Mutations in a minibinder against an LprI family protein from Collimonas

A target arginine, ringed by acidic side chains from the binder, was the most distinctive residue of this site. The target was a lysozyme inhibitor LprI family protein from Collimonas sp., and the binder was a helical design of 89 residues. All structures and effects described here are computed predictions, plausible but not verified by measurement.

The target sequence: MFKVGVAVVIAVLFFHANSFADDGKSFTKQFYICEKKADAVTPEILDCVSQEFTKQDVRLNKAYRDLLSKLPQEKAEELRKVQRAWLGYVQAKCSFLYDGHELSGQEDRVAANYCSIQERAERATDLELLSNRF

The starting binder: DDFIEFLASIAGSDDGEELLLAITAKLYALLRLLERQLDEAEKALKKSGGKDKKLKKIIKRLKKRVKQVMKELNEVQEAWLEMWDDDDD

Predicted starting complex, target first:
């Protein structure tokens, strides 16, 4: 019950959180290979998330820089305001998830770490798509 | 505070991008360490029947440190945004 139940719940929550992002377009192939090897073991899943965070963070910053370079000055200034609002939102949301559920420390930690890479991947995709239009 | 000023100094340097990436990697390495310690402390608390006050105090301190590292990771991201604020070059 305890170890098996915890592993199953974490795996289900982790995969469910990944389902609508797990259409094969949000994270790198290396993340999914890593996640499969982790086999629902929380510390190993978090190692996978850590490695993906670095990749998505670099991706996000490149997408932002590229889009800024294509925008006229007035639109670039608007984008800077949007990006800061986005960053504030992500910080508040992911921090909220960290202690959002009573007594379920592992689930909260997984959700909060996943939030960090998911929000970055989605934002990077948005910025990349916008960049293609300009 | 001192960390934000440090980051601003880094963002203004010639090697700013490389240094911000290194700081991010170091902060995430610290985050992983804290998360492993949390996992171990929470397992130990569960084995004790959830009543060990010393372990509860340790877990509370570790969670606070994790949230501080998460905040610092976002401050690094803010430094990235500030690096591009002067974009008329």
């Amino acid at each position: 019950m305890f170890k098996v139940g915890v592993a199953v719940v974490i795996a289900v929550l982790f995969f469910h959180a990944n389902s609508f992002a797990d259409d094969g377009k949000s994270f790198t192939k290396q993340f999914y290979i890593c996640e499969k090897k982790a086999d629902a073991v929380t510390p190993e899943i978090l190692d996978c998330v850590s490695q993906e965070f670095t990749k998505q963070d670099v991706r996000l910053n490149k997408a932002y820089r590229d889009l800024l370079s294509k925008l006229p000055q007035e639109k670039a200034e608007e984008l800077r305001k949007v990006q800061r609002a986005w960053l504030g939102y992500v910080q508040a949301k992911c921090s909220f998830l960290y202690d959002g559920h009573e007594l379920s420390g592992q689930e909260d930690r997984v959700a909060a770490n996943y939030c960090s890479i998911q929000e970055r991947a989605e934002r990077a995709t948005d910025l990349e798509l916008l960049s293609n239009r300009f | 505070d001192d960390f934000i000023e440090f980051l601003a100094s880094i963002a203004g340097s010639d090697d700013g991008e490389e240094l911000l990436l290194a700081i991010t990697a170091k902060l995430y390495a610290l985050l992983r360490l804290l998360e492993r310690q949390l996992d171990e402390a929470e397992k130990a608390l569960k084995k004790s029947g959830g009543k060990d006050k010393k372990l509860k105090k340790i877990i509370k301190r570790l969670k606070k440190r994790v949230k501080q590292v998460m905040k610092e990771l976002n401050e690094v991201q803010e430094a990235w945004l500030e690096m591009w604020d002067d974009d008329d070059d």

That arginine was Arg109, and it paired with Glu35, Asp39 and Glu42 on the binder's second helix, which also lay across the target's Asp47, Ser50 and Phe53. The binder's third helix ran from the target's Tyr98, past Leu87, to Tyr64 and Arg80. Each candidate was made by mutating the best binder so far, the baseline, and was compared with it.

The first candidate changed aspartate 89 to glutamine at the binder's C-terminus, where the aspartate had no lasting contact with the target. Predicted affinity was higher, and the mutation was kept. The glutamine only grazed the target's Gln73, while far away the binder's Glu35 gained a hydrogen bond to target Tyr98. Trimming charge from a very acidic tail may have helped, but the local contacts explained little.

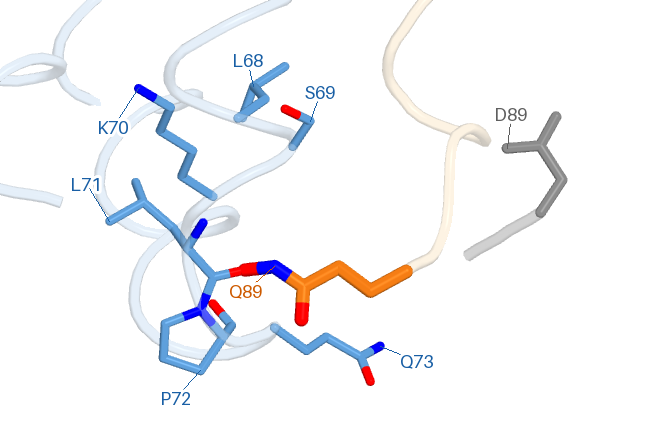
Aspartate 89 to glutamine near target Gln73, with the old binder laid onto the new pose; the old side chain is gray, the new one orange and the target's residues blue. These views use one predicted model apiece and draw its polar contacts as dashes; the text goes by what most predictions agree on, which may be fewer bonds.

Next came leucine 81 to isoleucine in the third helix, where the leucine rested against the target's Tyr64, Gln83 and Arg84. This was computed to be favorable and joined the baseline. Isoleucine still packed against Gln83 and Arg84, reached target Leu87, and made a backbone hydrogen bond with Tyr64. The salt bridge to target Arg84 passed from the binder's Asp85 to its Glu82. Branching closer to the backbone probably fitted the same hydrophobic bulk better into this patch.

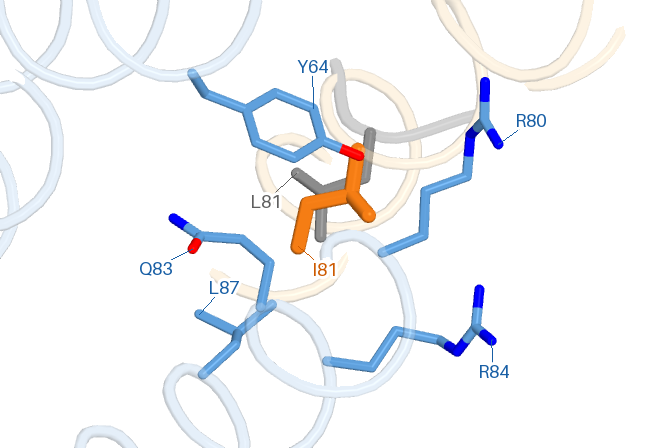
Leucine 81 to isoleucine among target Tyr64, Gln83, Arg84 and Leu87.

The third candidate combined glutamate 78 to tyrosine with glutamate 82 to methionine. The former glutamate brushed the target's Arg84 and Leu87, and the latter formed the salt bridge with Arg84. The pair was predicted to impair binding and was dropped. The tyrosine lay against Arg84, but the methionine found no steady partner. Removing two negative charges beside an arginine was a plausible cost, though the mutations could not be judged separately.

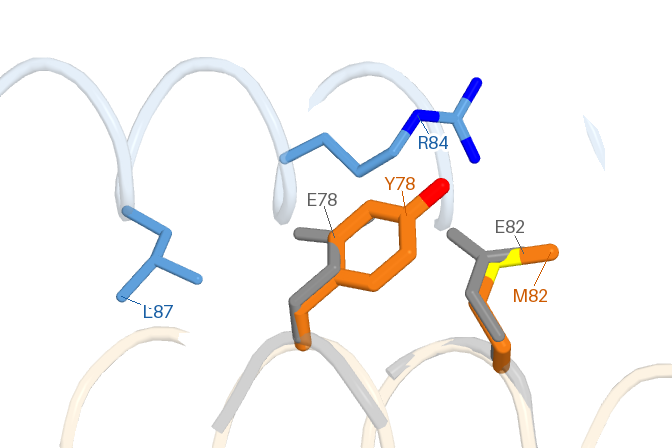
Glutamate 78 to tyrosine and glutamate 82 to methionine, with target Arg84 and Leu87.

Glutamate 18 to arginine reversed a charge early in the second helix, at a position with no regular target contact. Predicted affinity was about the same, so the baseline stood. The arginine also stayed clear of the target, which probably explained the indifference, although the binder's Leu21 now touched target Val58.

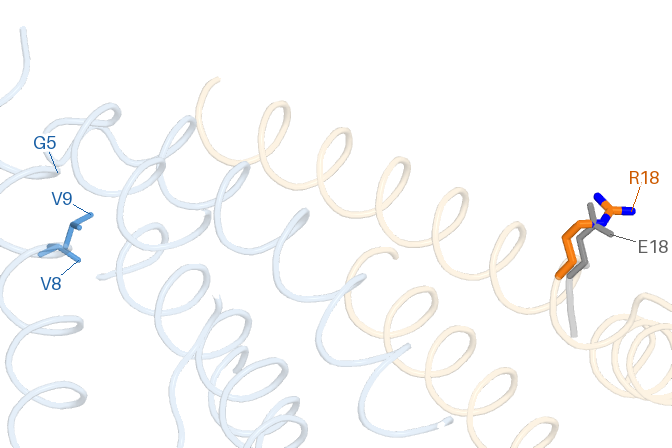
Glutamate 18 to arginine, with target Gly5, Val8 and Val9.

Arginine 32 to tyrosine, midway along the same helix, replaced a side chain that formed a salt bridge with the target's Asp47 and lay against Ser50. The predicted loss was large, and the arginine stayed. The ring packed against target Leu46 and Asp47, and the binder's Arg36 lost its own bridge to Asp47 as well. The likely trouble was an acidic group crowded by an aromatic ring and left without a positive partner.

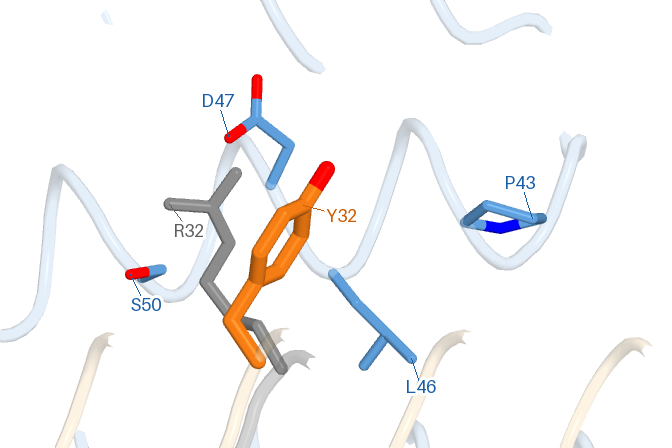
Arginine 32 to tyrosine beside target Leu46, Asp47 and Ser50.

Aspartate 39 to threonine altered the acidic cluster, where the aspartate paired with the target's Arg109 and touched Gln106. The computed effect was neutral, and the mutation was not kept. Threonine hydrogen-bonded to Arg109 and met target Pro43, and among other shifts the binder's Asn74 gained a hydrogen bond to target Arg120. With the binder's Glu35 and Glu42 still supplying charge, a neutral polar group seemed sufficient here.

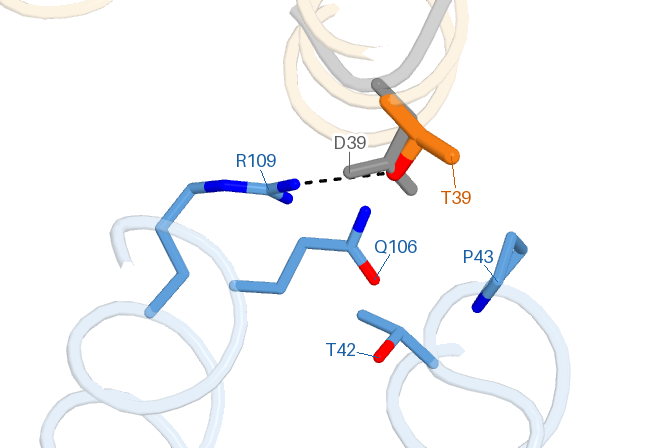
Aspartate 39 to threonine, with target Pro43, Gln106 and Arg109.

Arginine 36 to histidine changed the other binder residue that formed a salt bridge with the target's Asp47. Predicted binding hardly moved, and the baseline was retained. The histidine made no lasting target contact. This bridge appeared dispensable, presumably because the binder's Arg32 was still there to serve the aspartate.

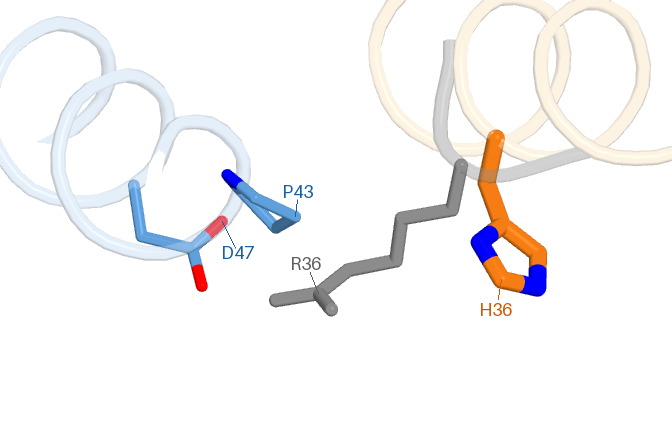
Arginine 36 to histidine near target Pro43 and Asp47.

The eighth candidate paired alanine 25 to valine with tyrosine 28 to leucine, both in the second helix. The alanine had no steady contact, whereas the tyrosine lay on the target's Ser50 and Phe53 and hydrogen-bonded to Asn113. The result was a predicted gain, and both mutations entered the baseline. Leucine kept only the packing on Phe53, and valine lightly touched target Thr54. Along the helix, binder Leu21 met target Val58, binder Glu42 met target Gly105, and binder Arg32 traded its bridge to Asp47 for a hydrogen bond to Ser50. A smaller residue at position 28 may have let the helix settle more snugly, but neither mutation was tested alone.

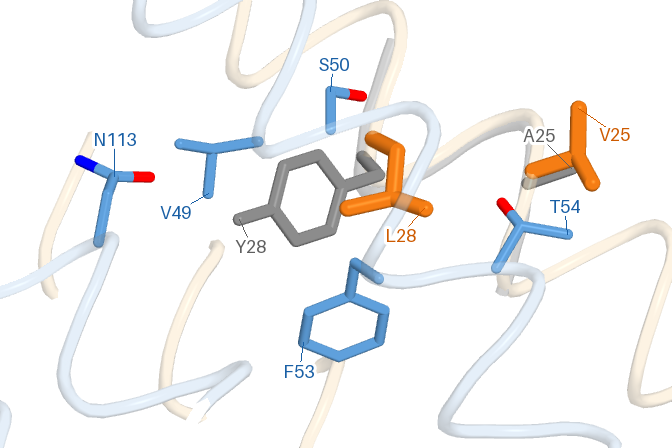
Tyrosine 28 to leucine and alanine 25 to valine, with target Ser50, Phe53, Thr54 and Asn113.

Leucine 21 to phenylalanine enlarged the side chain that now rested on the target's Val58. There was no clear change in predicted affinity, and leucine remained. The ring covered both Val58 and target Thr54, while the binder's Lys67 stopped packing against target Asp99. Extra hydrophobic surface at this end of the helix seemed to add little.

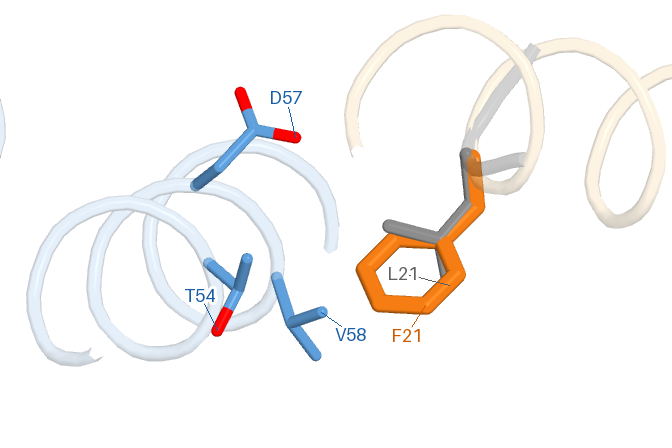
Leucine 21 to phenylalanine beside target Thr54, Asp57 and Val58.

Lysine 67 to methionine replaced a well-connected residue of the third helix, which hydrogen-bonded to the target's Ser95, lay along Tyr98 and Asp99, and formed a salt bridge with the latter. The mutation was computed to be neutral and was left out. Methionine kept just the packing on Tyr98, and the binder's Glu35 lost its hydrogen bond to that tyrosine. The lysine's polar contacts may have been worth little more than the interactions with water they displaced.

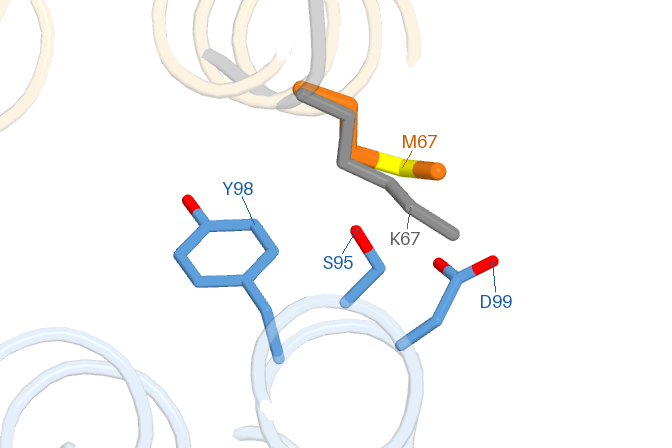
Lysine 67 to methionine, with target Ser95, Tyr98 and Asp99.

Glutamate 78 to leucine returned to a side chain that only skimmed the target's Leu87. Predicted affinity stayed level, and the baseline did not change. Leucine packed against target Arg84 and Leu87, while binder Glu42 slipped off target Gly105. Since this glutamate was expendable alone, the third candidate's predicted loss more likely came from the tyrosine, from replacing binder Glu82, or from removing both acids together.

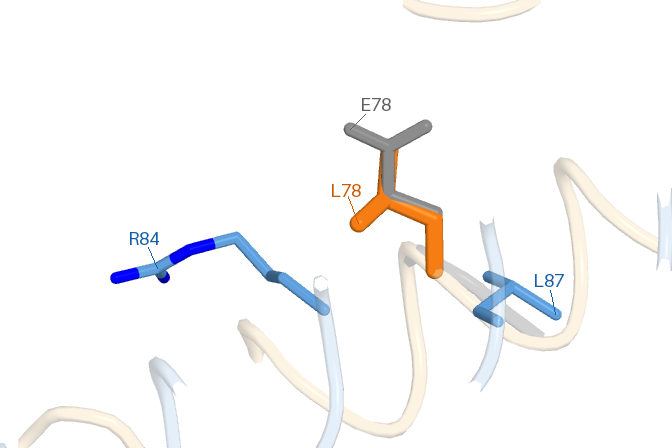
Glutamate 78 to leucine next to target Arg84 and Leu87.

Isoleucine 81 to threonine kept the branched shape but shortened it and added a hydroxyl. The isoleucine had packed against the target's Gln83 and Leu87, with a backbone hydrogen bond to Tyr64. The predicted effect was strongly negative, and isoleucine was retained. Threonine preserved the backbone bond and touched Tyr64 and Gln83 but no longer reached Leu87. The binder's Arg32 and Glu35 also lost their hydrogen bonds to target Ser50 and Tyr98, respectively. Branching alone was apparently not enough, and the patch seemed to need nonpolar bulk.

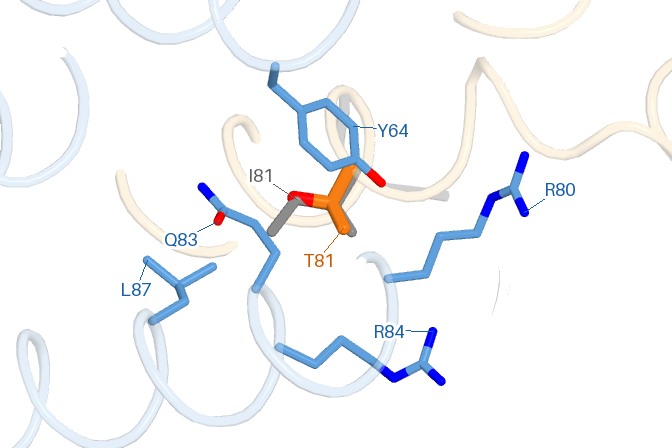
Isoleucine 81 to threonine among target Tyr64, Gln83 and Leu87.

Tryptophan 84 to alanine removed a large ring, late in the third helix, from the target's Tyr64, Arg65 and Leu68; the tryptophan also had a backbone hydrogen bond with target Arg80. Binding was predicted to be essentially unchanged, and the baseline stood. Alanine made a backbone hydrogen bond with Arg65, the binder's Trp80 and Met83 moved against that arginine, and its Ile81 picked up a backbone bond with Arg80. These neighbors may have compensated for the missing ring.

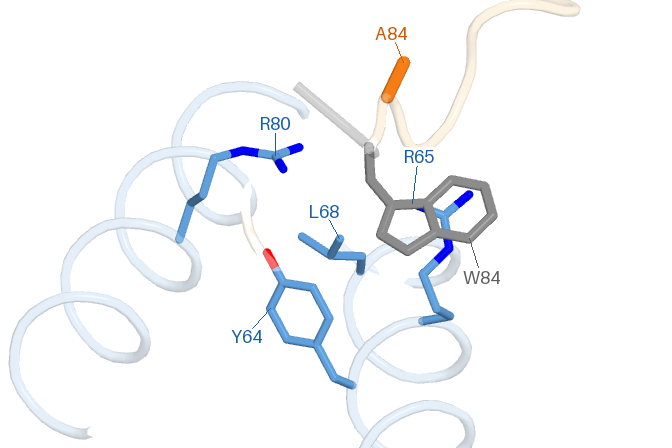
Tryptophan 84 to alanine, with target Tyr64, Arg65, Leu68 and Arg80.

The fourteenth candidate joined methionine 70 to tryptophan with isoleucine 81 to asparagine. The methionine sat against the target's Cys94 and Tyr98, and the isoleucine against its Gln83 and Leu87. The combination was computed to be highly unfavorable and was discarded. The binder could not be placed reliably on the target, so there were no new contacts to interpret. A polar residue at position 81 was suspect, given the threonine result, but the bulky tryptophan might also have been hard to accommodate.

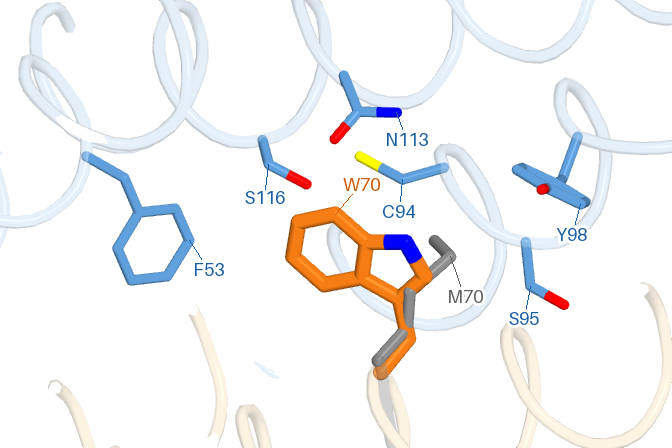
Methionine 70 to tryptophan near target Phe53, Cys94 and Tyr98, with the variant laid onto the earlier design's pose.

Tryptophan 80 to glutamine exchanged a third-helix ring that leaned on the target's Asn61 for an amide. Neither a gain nor a loss was predicted, and tryptophan stayed. Glutamine still lay against Asn61 and added a hydrogen bond to it, while binder Glu42 lost touch with target Gly105. This polar spot seemed to accept either kind of partner.

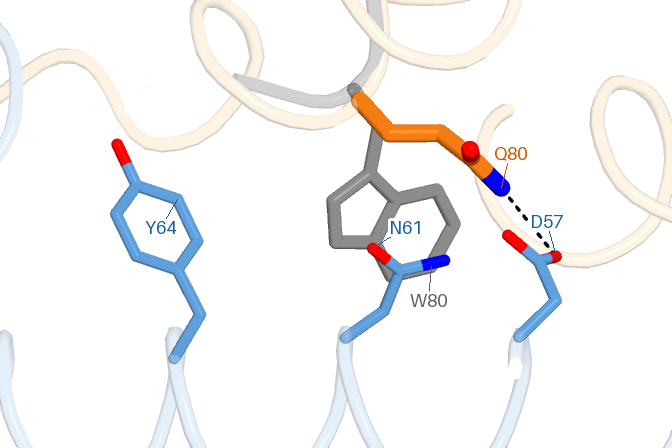
Tryptophan 80 to glutamine beside target Asp57, Asn61 and Tyr64.

Leucine 28 to phenylalanine was then combined with glutamate 78 to lysine. The leucine rested on the target's Phe53, and the glutamate made only glancing contact with its Leu87. Predicted affinity was much lower, and neither mutation was kept. Phenylalanine covered target Ser50 and Phe53, as the original tyrosine had, and lysine lay on Leu87. The binder's Arg32 switched from its Ser50 hydrogen bond back to the Asp47 bridge, and its Glu35 came away from target Leu46. The ring may have unsettled the helix without offering tyrosine's hydrogen bond, or the lysine may have been repelled by target Arg84; both could have contributed.

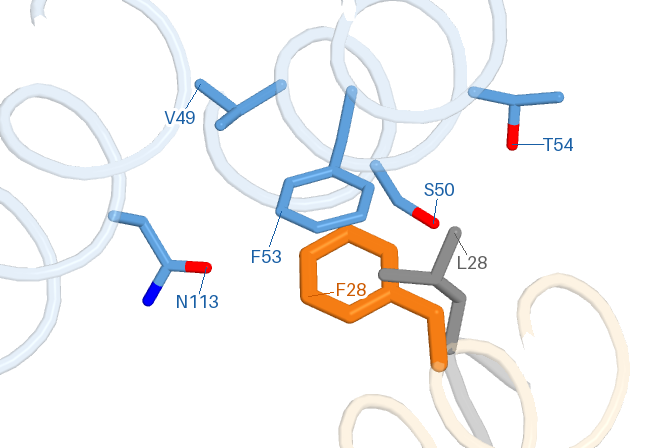
Leucine 28 to phenylalanine, with target Ser50, Phe53 and Asn113.

Another pair was tryptophan 84 to glutamine and aspartate 88 to asparagine. The tryptophan spanned the target's Tyr64, Arg65 and Leu68 and had its backbone bond with Arg80, while the aspartate had no steady partner. Computed affinity was similar to that of the baseline, which was retained. Glutamine covered the same residues without the backbone bond, and asparagine reached Leu68. As with alanine, position 84 did not appear to require an aromatic ring.

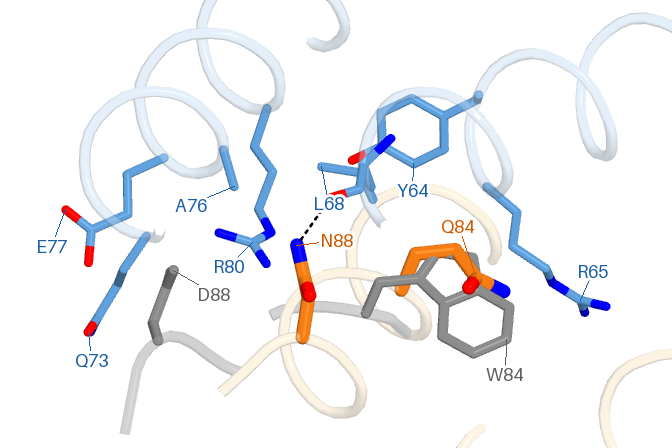
Tryptophan 84 to glutamine and aspartate 88 to asparagine, with target Tyr64, Arg65, Leu68 and Arg80.

Lysine 46 to glutamate reversed a charge late in the second helix, where the lysine did not engage the target. The predicted effect was negligible, and the mutation was not adopted. The glutamate made no steady contact either, as might be expected outside the interface, though the binder's Arg32 regained its bridge to target Asp47.

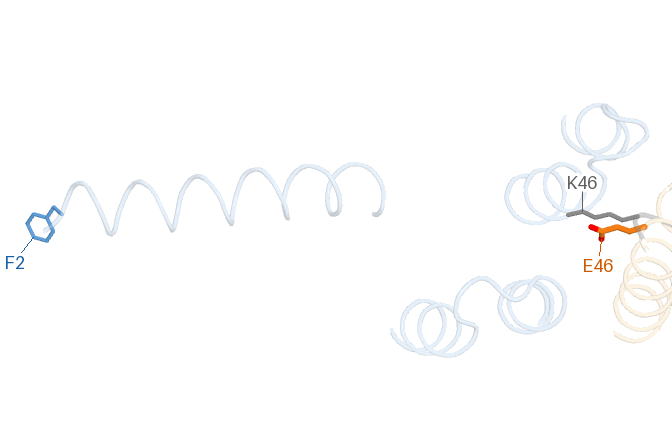
Lysine 46 to glutamate, with target Phe2.

Leucine 21 to valine shortened the side chain lying on the target's Val58. Predicted binding was again much the same, and leucine remained. Valine lost steady contact with the target, while binder Ile81 gained a backbone hydrogen bond with target Arg80. With both larger and smaller residues tolerated, the Val58 contact probably contributed little.

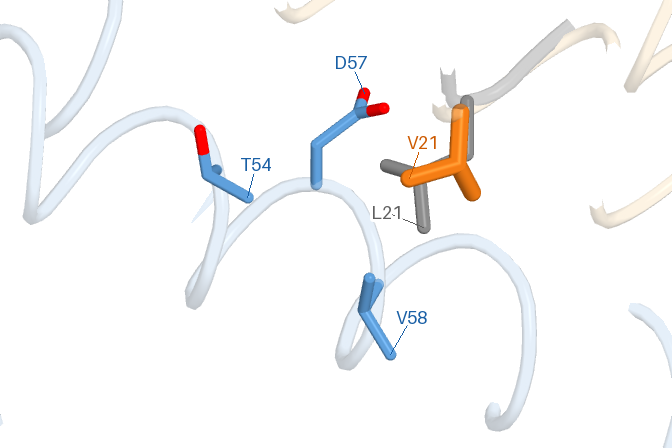
Leucine 21 to valine near target Thr54, Asp57 and Val58.

The best design overall was the eighth candidate, carrying alanine 25 to valine, tyrosine 28 to leucine, leucine 81 to isoleucine and aspartate 89 to glutamine. Its predicted affinity was far higher than that of the starting binder, and its interface was modelled with confidence.

Its sequence: DDFIEFLASIAGSDDGEELLLAITVKLLALLRLLERQLDEAEKALKKSGGKDKKLKKIIKRLKKRVKQVMKELNEVQEAWIEMWDDDDQ

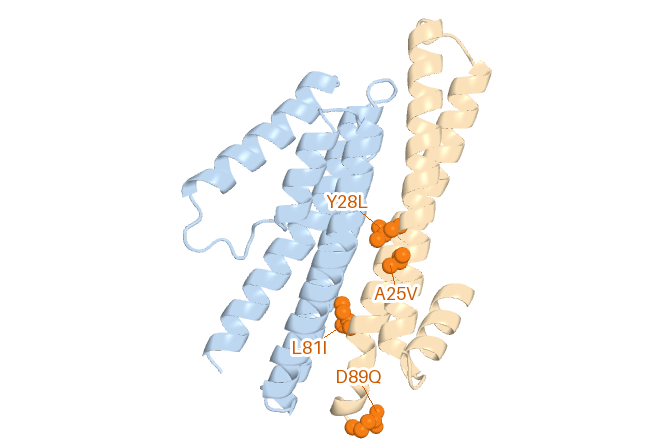
The whole final complex, with the target pale blue, the binder pale orange and the side chains that differ from the start as orange spheres.

Taken together, the predictions favored two binder helices presenting medium-sized aliphatic side chains, flanked by charges complementary to the target's. The clearest preferences were isoleucine at binder position 81, against target Gln83 and Leu87, and arginine over tyrosine at position 32, beside target Asp47 and Ser50. Leucine at 28, on target Phe53, was favored together with valine at 25, as was glutamine over aspartate at the C-terminus. The best design also kept acids around target Arg109, Glu82 beside target Arg84 and Met70 on target Tyr98, although no single mutation showed these to be essential. Binder positions 18, 21, 36, 39, 46, 67, 80 and 84 tolerated what was tried, and 78 accepted leucine. The predictions argued against a small polar residue at 81 and an aromatic ring at 32 and, less certainly because the mutations came in pairs, against aromatic bulk at 28 or 70 and against removing both acids or adding a positive charge next to target Arg84.